# Mutational analysis of a minibinder against IlvY

IlvY is a bacterial DNA-binding transcriptional regulator. The site addressed here is largely helical, with leucines lying among glutamines, histidines and charged residues.

Target sequence: MDLRDLKTFLHLAESRHFGRSARAMHVSPSTLSRQIQRLEEDLGQPLFVRDNRTVTLTEAGEELRVFAQQTLLQYQQLRHTIDQQGRRSLVNYISSAR

Starting sequence of the 93-residue minibinder: MVKEKLKEFLRENYPDAEISEDENSLFAAVGKNGVLLFLDSDDIMVIMKADNNYRTINFHKGKPTPKSERISIKNREEFLEKLKEVVREVLSQ

In silico complex, binder last:
Amino acid sequence: MDLRDLKTFLHLAESRHFGRSARAMHVSPSTLSRQIQRLEEDLGQPLFVRDNRTVTLTEAGEELRVFAQQTLLQYQQLRHTIDQQGRRSLVNYISSAR
Amino acid sequence: MVKEKLKEFLRENYPDAEISEDENSLFAAVGKNGVLLFLDSDDIMVIMKADNNYRTINFHKGKPTPKSERISIKNREEFLEKLKEVVREVLSQ
């Protein structure tokens, strides 16, 4: 399970529409369905209660939705922090070379 | 284009914001508030953090779905202004 899996899941969880989410993720609806199925197998629980008319989150799906929101934002905060550290390291290197 | 105009808006209105980006995403944060925009399609997903509360909005070109928080947009100028409005609402909290 990686960050792209969380983004894909979160988009589907909010759109409730496999076709729309597949287009947004640049894959076929069947590919999206297989990605979700692999995620469900990996977590050991169904994430969606599907029928012929709706796409609805299970209890496990709601937990993953909250986790995905938090993780995706926290990852971007981490990237910002690391980028700032890289800039400071370059400045220190230039100064110490004198 | 949308990402570059949003970056300009952020620099002008939130000069102290923590900003990062990928090819198709933009992140901005002020204090405990933050927004992450995925800008890689006509169906833009925005994740928002206000203090410890998280929300997600999908911006969709065309008819909104009844089961998600969505904003229907008819042209690019309206779209950009709606994105700015959402960003302002979150980051000015």

The binder lays its strands and loops across two stretches of the target, K7 to H26 and Q69 to H80. All structures and binding effects described here are predicted by computation, not measured. Each round mutates the baseline, meaning the best design so far.

## Round 1: L to N at position 36

Mutating L to N at position 36 is predicted to diminish binding. From strand 3, the leucine packs against target L72, L73 and Q76, whereas asparagine keeps only Q76. A polar amide probably covers the two leucines poorly.

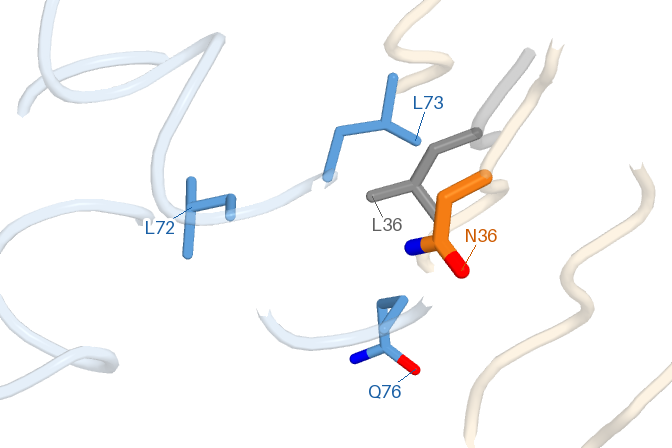
L to N at position 36, with the old side chain gray, the new one orange, and target L72, L73 and Q76 blue. Throughout, dashed lines are the polar contacts of just the one model drawn; the text counts only contacts that most of the models share.

## Round 2: Y to N at position 54

With Y to N at position 54, the design ranks far lower. The strand 5 tyrosine lies against target Q69, Q70 and L73. The variant cannot be placed reliably on the target, so lost ring packing is only a plausible explanation.

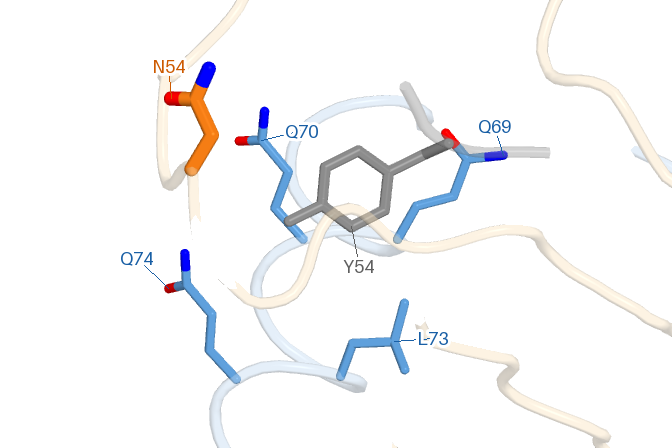
Y to N at position 54, overlaid on the earlier design's pose, with target Q69, Q70, L73 and Q74.

## Round 3: G to Q at position 34

G to Q at position 34 ranks higher and becomes the baseline. Glycine in strand 3 makes no lasting contact, while glutamine grazes target L73 and Q77, and binder L36 loses its packing on target L73. These light contacts do not clearly explain the gain.

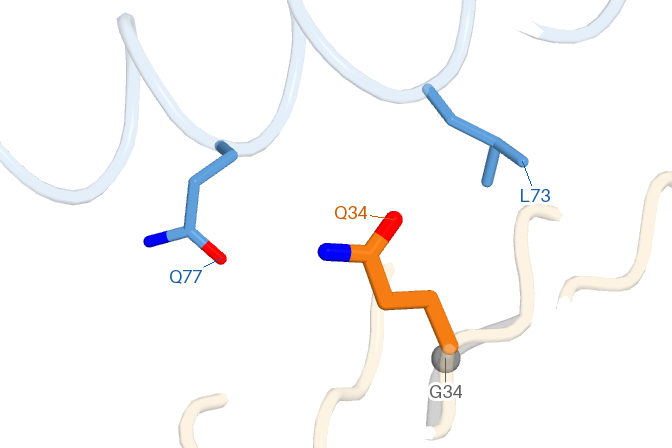
G to Q at position 34, beside target L73 and Q77.

## Round 4: A to Y at position 29, Y to H at position 54

Pairing A to Y at position 29 with Y to H at position 54 is inferior by the score. On strand 2, alanine only brushes target Q77, while tyrosine packs against H80. The histidine keeps target Q69 and Q70 but loses L73, a hydrophobic contact that may outweigh the new one.

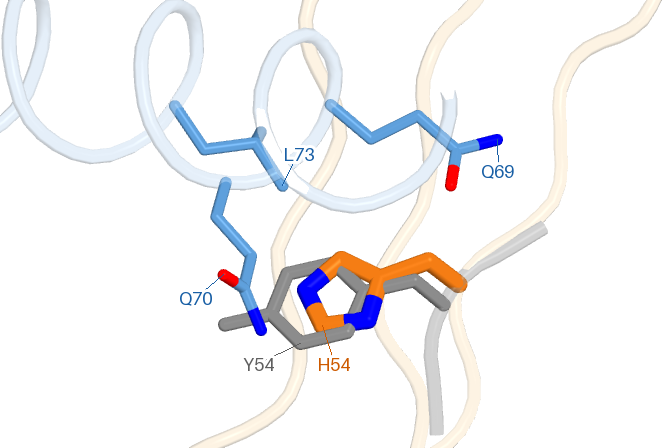
Y to H at position 54, with target Q69, Q70 and L73.

## Round 5: Q to T at position 34, D to Q at position 40

Q to T at position 34 and D to Q at position 40 together rank lower. Threonine skims target L73 and Q77 much as glutamine does. In the loop, replacing binder D40 removes a salt bridge to target K7 and a backbone hydrogen bond to H26, though neither mutation is tested alone.

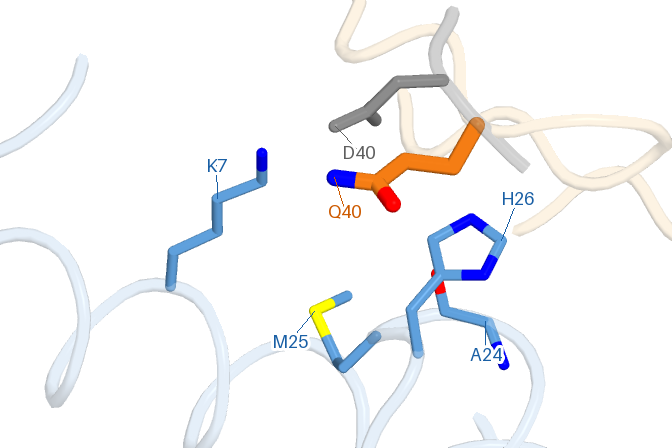
D to Q at position 40, near target K7, A24, M25 and H26.

## Round 6: L to K at position 36, R to M at position 70

Predicted binding diminishes with L to K at position 36 plus R to M at position 70. Lysine hydrogen-bonds to target Q76 but gives up L72. On strand 6, methionine removes a positive charge near target R20 and packs against S15 and R20. That apparent relief may be offset by placing a charge beside the target's leucines.

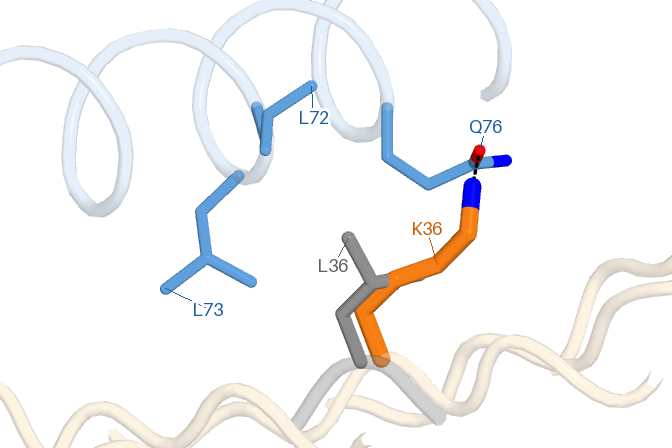
L to K at position 36, facing target L72, L73 and Q76.

## Round 7: D to T at position 43

D to T at position 43 ranks about level with the baseline and is not kept. The loop aspartate hydrogen-bonds to target H11, forms a salt bridge with R20 and touches A24. Threonine retains only A24, suggesting that the polar contacts bring little net benefit, perhaps because water competes for them.

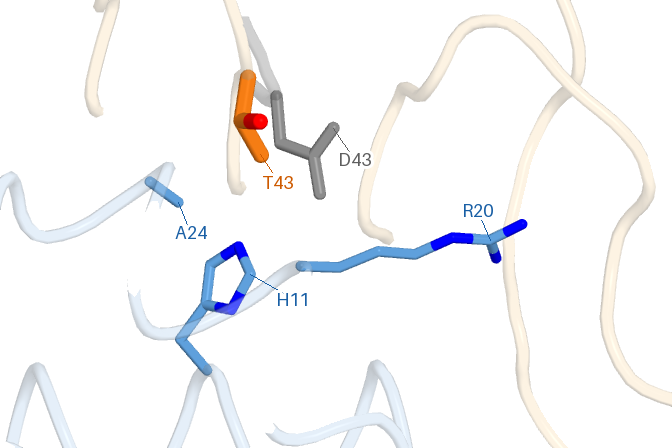
D to T at position 43, with target H11, R20 and A24.

## Round 8: M to F at position 48, Y to A at position 54

The design carrying M to F at position 48 and Y to A at position 54 ranks lower. On strand 4, methionine scarcely reaches target L73, and phenylalanine has no stable contact. Alanine keeps target Q69 but loses Q70 and L73, again pointing to the tyrosine ring as useful cover.

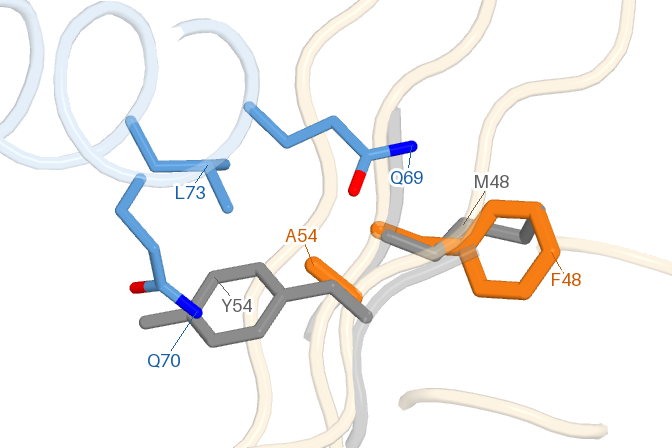
Y to A at position 54 and M to F at position 48, with target Q69, Q70 and L73.

## Round 9: S to D at position 20, L to K at position 36

S to D at position 20 with L to K at position 36 is predicted to diminish binding. On strand 1, aspartate trades serine's contact with target H80 for a hydrogen bond to Q76, close to the negative D83. Lysine also bonds to target Q76, but loses L72 and approaches the positive R79. Repulsion could contribute at both positions.

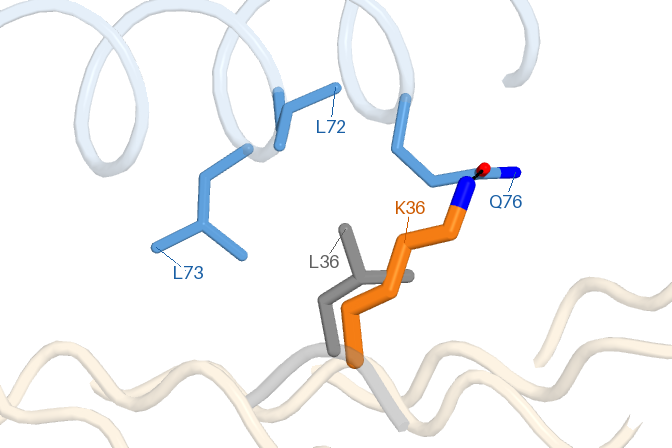
L to K at position 36, beside target L72, L73 and Q76.

## Round 10: F to W at position 27, D to S at position 40

F to W at position 27 with D to S at position 40 is predicted to boost binding, and both are carried forward. On strand 2, tryptophan keeps phenylalanine's contacts with target Q76 and Q77 and extends to H80. Serine forfeits the salt bridge to target K7 and the hydrogen bond to H26, so these are dispensable here. The broader ring is a plausible source of the gain, but its effect is not isolated.

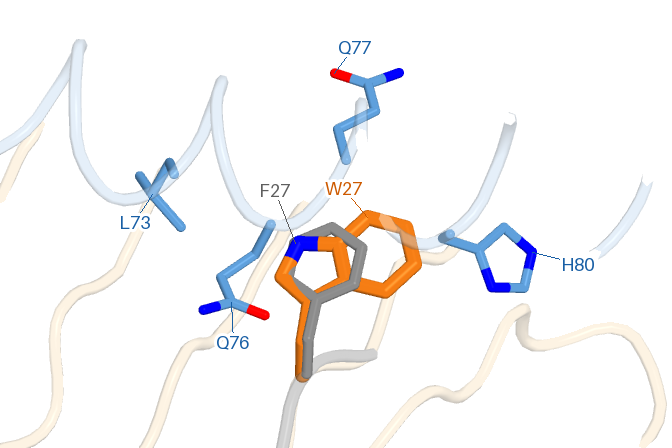
F to W at position 27, with target L73, Q76, Q77 and H80.

## Round 11: L to I at position 36, H to L at position 60

Combining L to I at position 36 and H to L at position 60 is far inferior by the score. Isoleucine keeps target Q76 but shifts from L72 to L73. On strand 5, histidine rests against target R20, which leucine hardly reaches. Altered branching, lost arginine packing or both may be responsible.

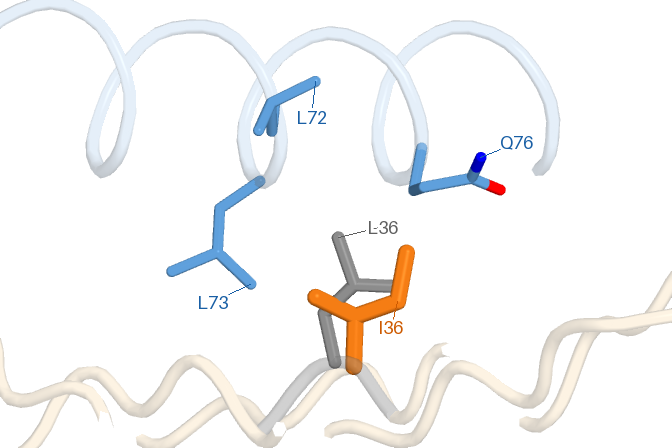
L to I at position 36, near target L72, L73 and Q76.

## Round 12: L to Y at position 36

On its own, L to Y at position 36 ranks lower. Tyrosine keeps target L72 and Q76, adds L73 and hydrogen-bonds to Q76, while binder N58 loses a hydrogen bond to the backbone of target H11. The richer local contacts do not explain the decline, though the ring may be too bulky.

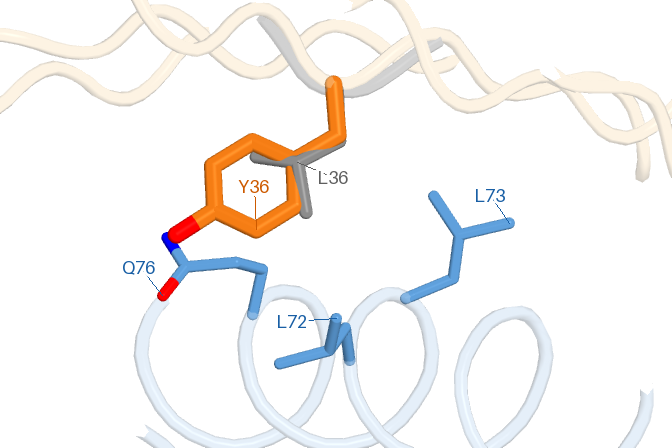
L to Y at position 36, with target L72, L73 and Q76.

## Round 13: N to L at position 58, R to Q at position 70

N to L at position 58 with R to Q at position 70 is superior by the score and sets a new baseline. On strand 5, leucine replaces a hydrogen bond to the backbone of target H11 with packing against H11 and S15. Glutamine removes the like charge near target R20 and bonds to the backbone of E14 and S15. Binder T65 also gains a bond to the target S15 backbone. Better packing and reduced repulsion may both help.

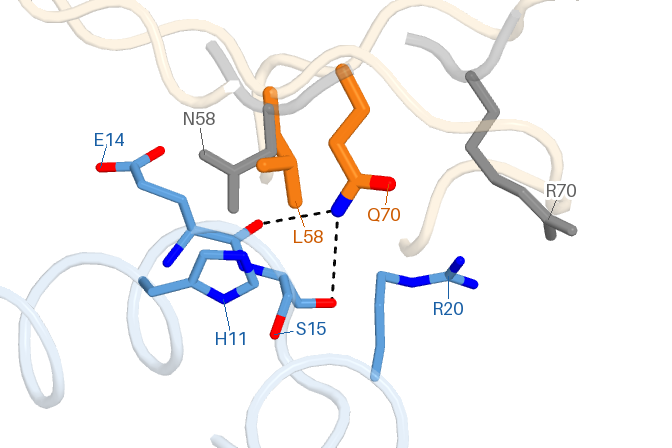
N to L at position 58 and R to Q at position 70, with target H11, E14, S15 and R20.

## Round 14: E to I at position 18, V to L at position 35

After E to I at position 18 and V to L at position 35, the design ranks lower. Position 18, on strand 1, still packs against target H80, and position 35, on strand 3, still grazes L73. The contacts leave this result unexplained.

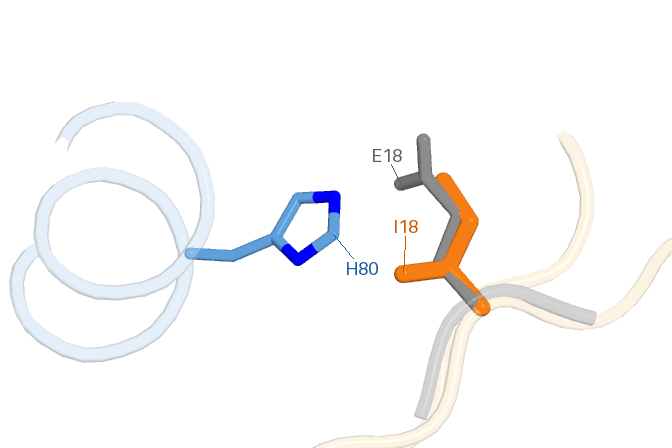
E to I at position 18, beside target H80.

## Round 15: T to Y at position 56

T to Y at position 56 is predicted to diminish binding sharply. The strand 5 threonine packs against target E14 and hydrogen-bonds to Q69. Tyrosine touches both and L10, but lacks that bond. Binder Y54 also loses target Q69, and binder T65 and Q70 lose their bonds to target S15, suggesting that the ring disturbs the surrounding fit.

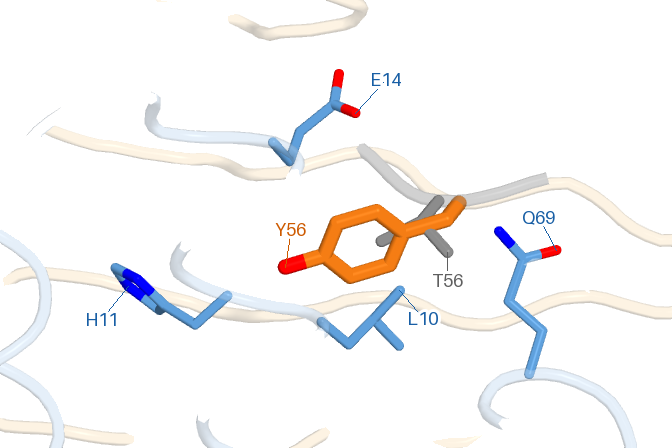
T to Y at position 56, with target L10, H11, E14 and Q69.

## Round 16: S to H at position 41, K to E at position 67

S to H at position 41 with K to E at position 67 leaves the ranking essentially unchanged, and the baseline stands. Either residue at position 41 merely brushes target H26. Glutamate loses lysine's backbone hydrogen bond to target R16, while binder S68 gains contact with target E14. These loops appear tolerant.

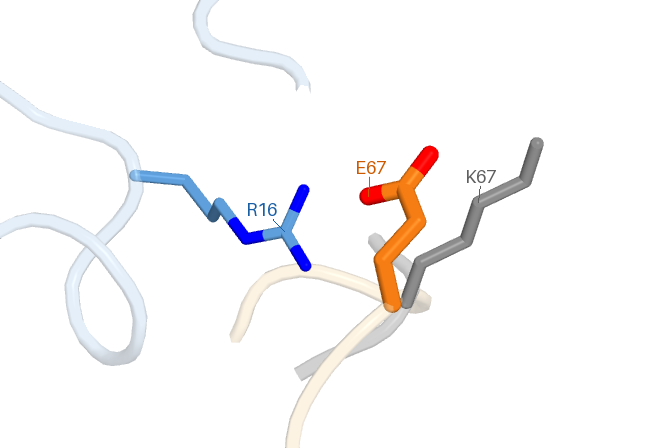
K to E at position 67, near target R16.

## Round 17: E to L at position 18, I to Y at position 47

Together, E to L at position 18 and I to Y at position 47 rank far lower. Position 18 keeps target H80. The strand 4 isoleucine spans both target stretches through L10, Q69, L72 and L73, whereas tyrosine holds only L10 and L72. Binder F38, M45 and L58 also lose contacts, consistent with crowding at the centre.

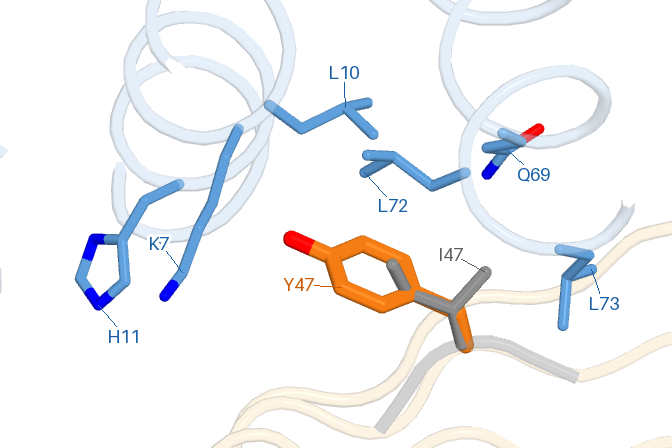
I to Y at position 47, with target K7, L10, H11, Q69, L72 and L73.

## Round 18: I to V at position 47

I to V at position 47 is comparable by the score and is not adopted. Valine keeps target Q69 and L73 but no longer packs against L10 or L72. A slightly smaller branched aliphatic residue apparently suffices.

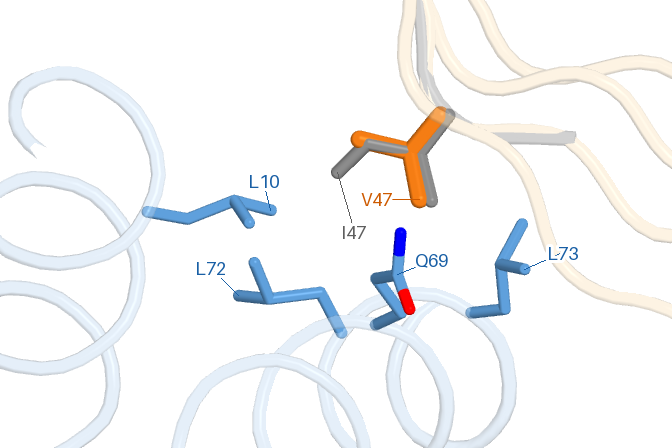
I to V at position 47, among target L10, Q69, L72 and L73.

## Round 19: I to L at position 19, I to F at position 47

Predicted binding diminishes greatly with I to L at position 19 and I to F at position 47. On strand 1, position 19 stays in marginal contact with target H80. Phenylalanine keeps the three target leucines but loses Q69, and binder F38 again loses target L72. Aromatic bulk at position 47 is the likely cause, although both rings are tested alongside another mutation.

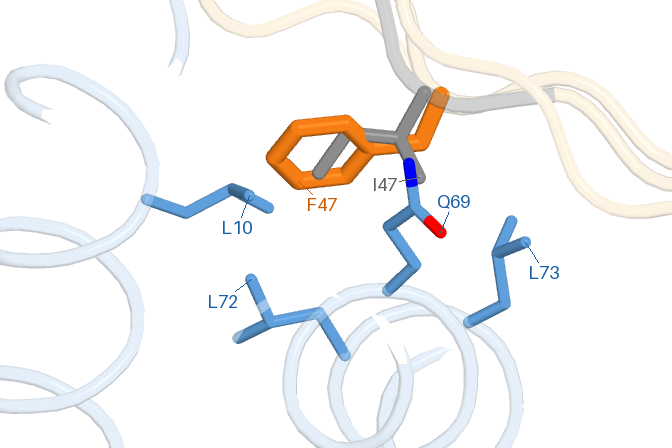
I to F at position 47, with target L10, Q69, L72 and L73.

## The resulting design and the target's preferences

The best design is that of round 13, which ranks far higher than the start and has a confidently predicted interface. It carries G to Q at position 34, F to W at position 27, D to S at position 40, N to L at position 58 and R to Q at position 70.

Final sequence: MVKEKLKEFLRENYPDAEISEDENSLWAAVGKNQVLLFLSSDDIMVIMKADNNYRTILFHKGKPTPKSEQISIKNREEFLEKLKEVVREVLSQ

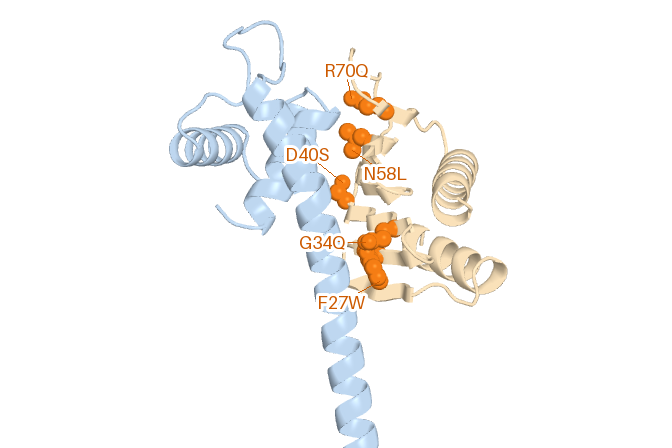
The final complex, with the target pale blue, the binder pale orange and side chains that differ from the start as orange spheres.

The predictions favor a closely fitted hydrophobic centre over target L10, L72 and L73, supplied by binder L36, F38, M45, I47 and Y54, although F38 and M45 are never varied. Position 36 is best served by leucine, position 47 by isoleucine or valine, and position 54 by tyrosine. Beside them, position 56 suits a small hydrogen-bonding residue such as threonine.

Around this centre, they favor glutamine at binder position 34, which hydrogen-bonds to target Q77 in the final model. Paired mutations give more tentative support to tryptophan at 27 against target H80, leucine at 58 against H11 and S15, histidine at 60 against R20, and neutral glutamine at 70 along the backbone of E14 and S15. Binder loop positions 40, 41, 43 and 67 appear less demanding.

The predictions disfavor polar or charged residues at position 36, smaller residues at 54, aromatic rings at 36, 47 and 56, and probably like charges across the interface. Added contacts alone do not reliably raise predicted affinity, and a side chain seems most useful when it also preserves the fit of its neighbours.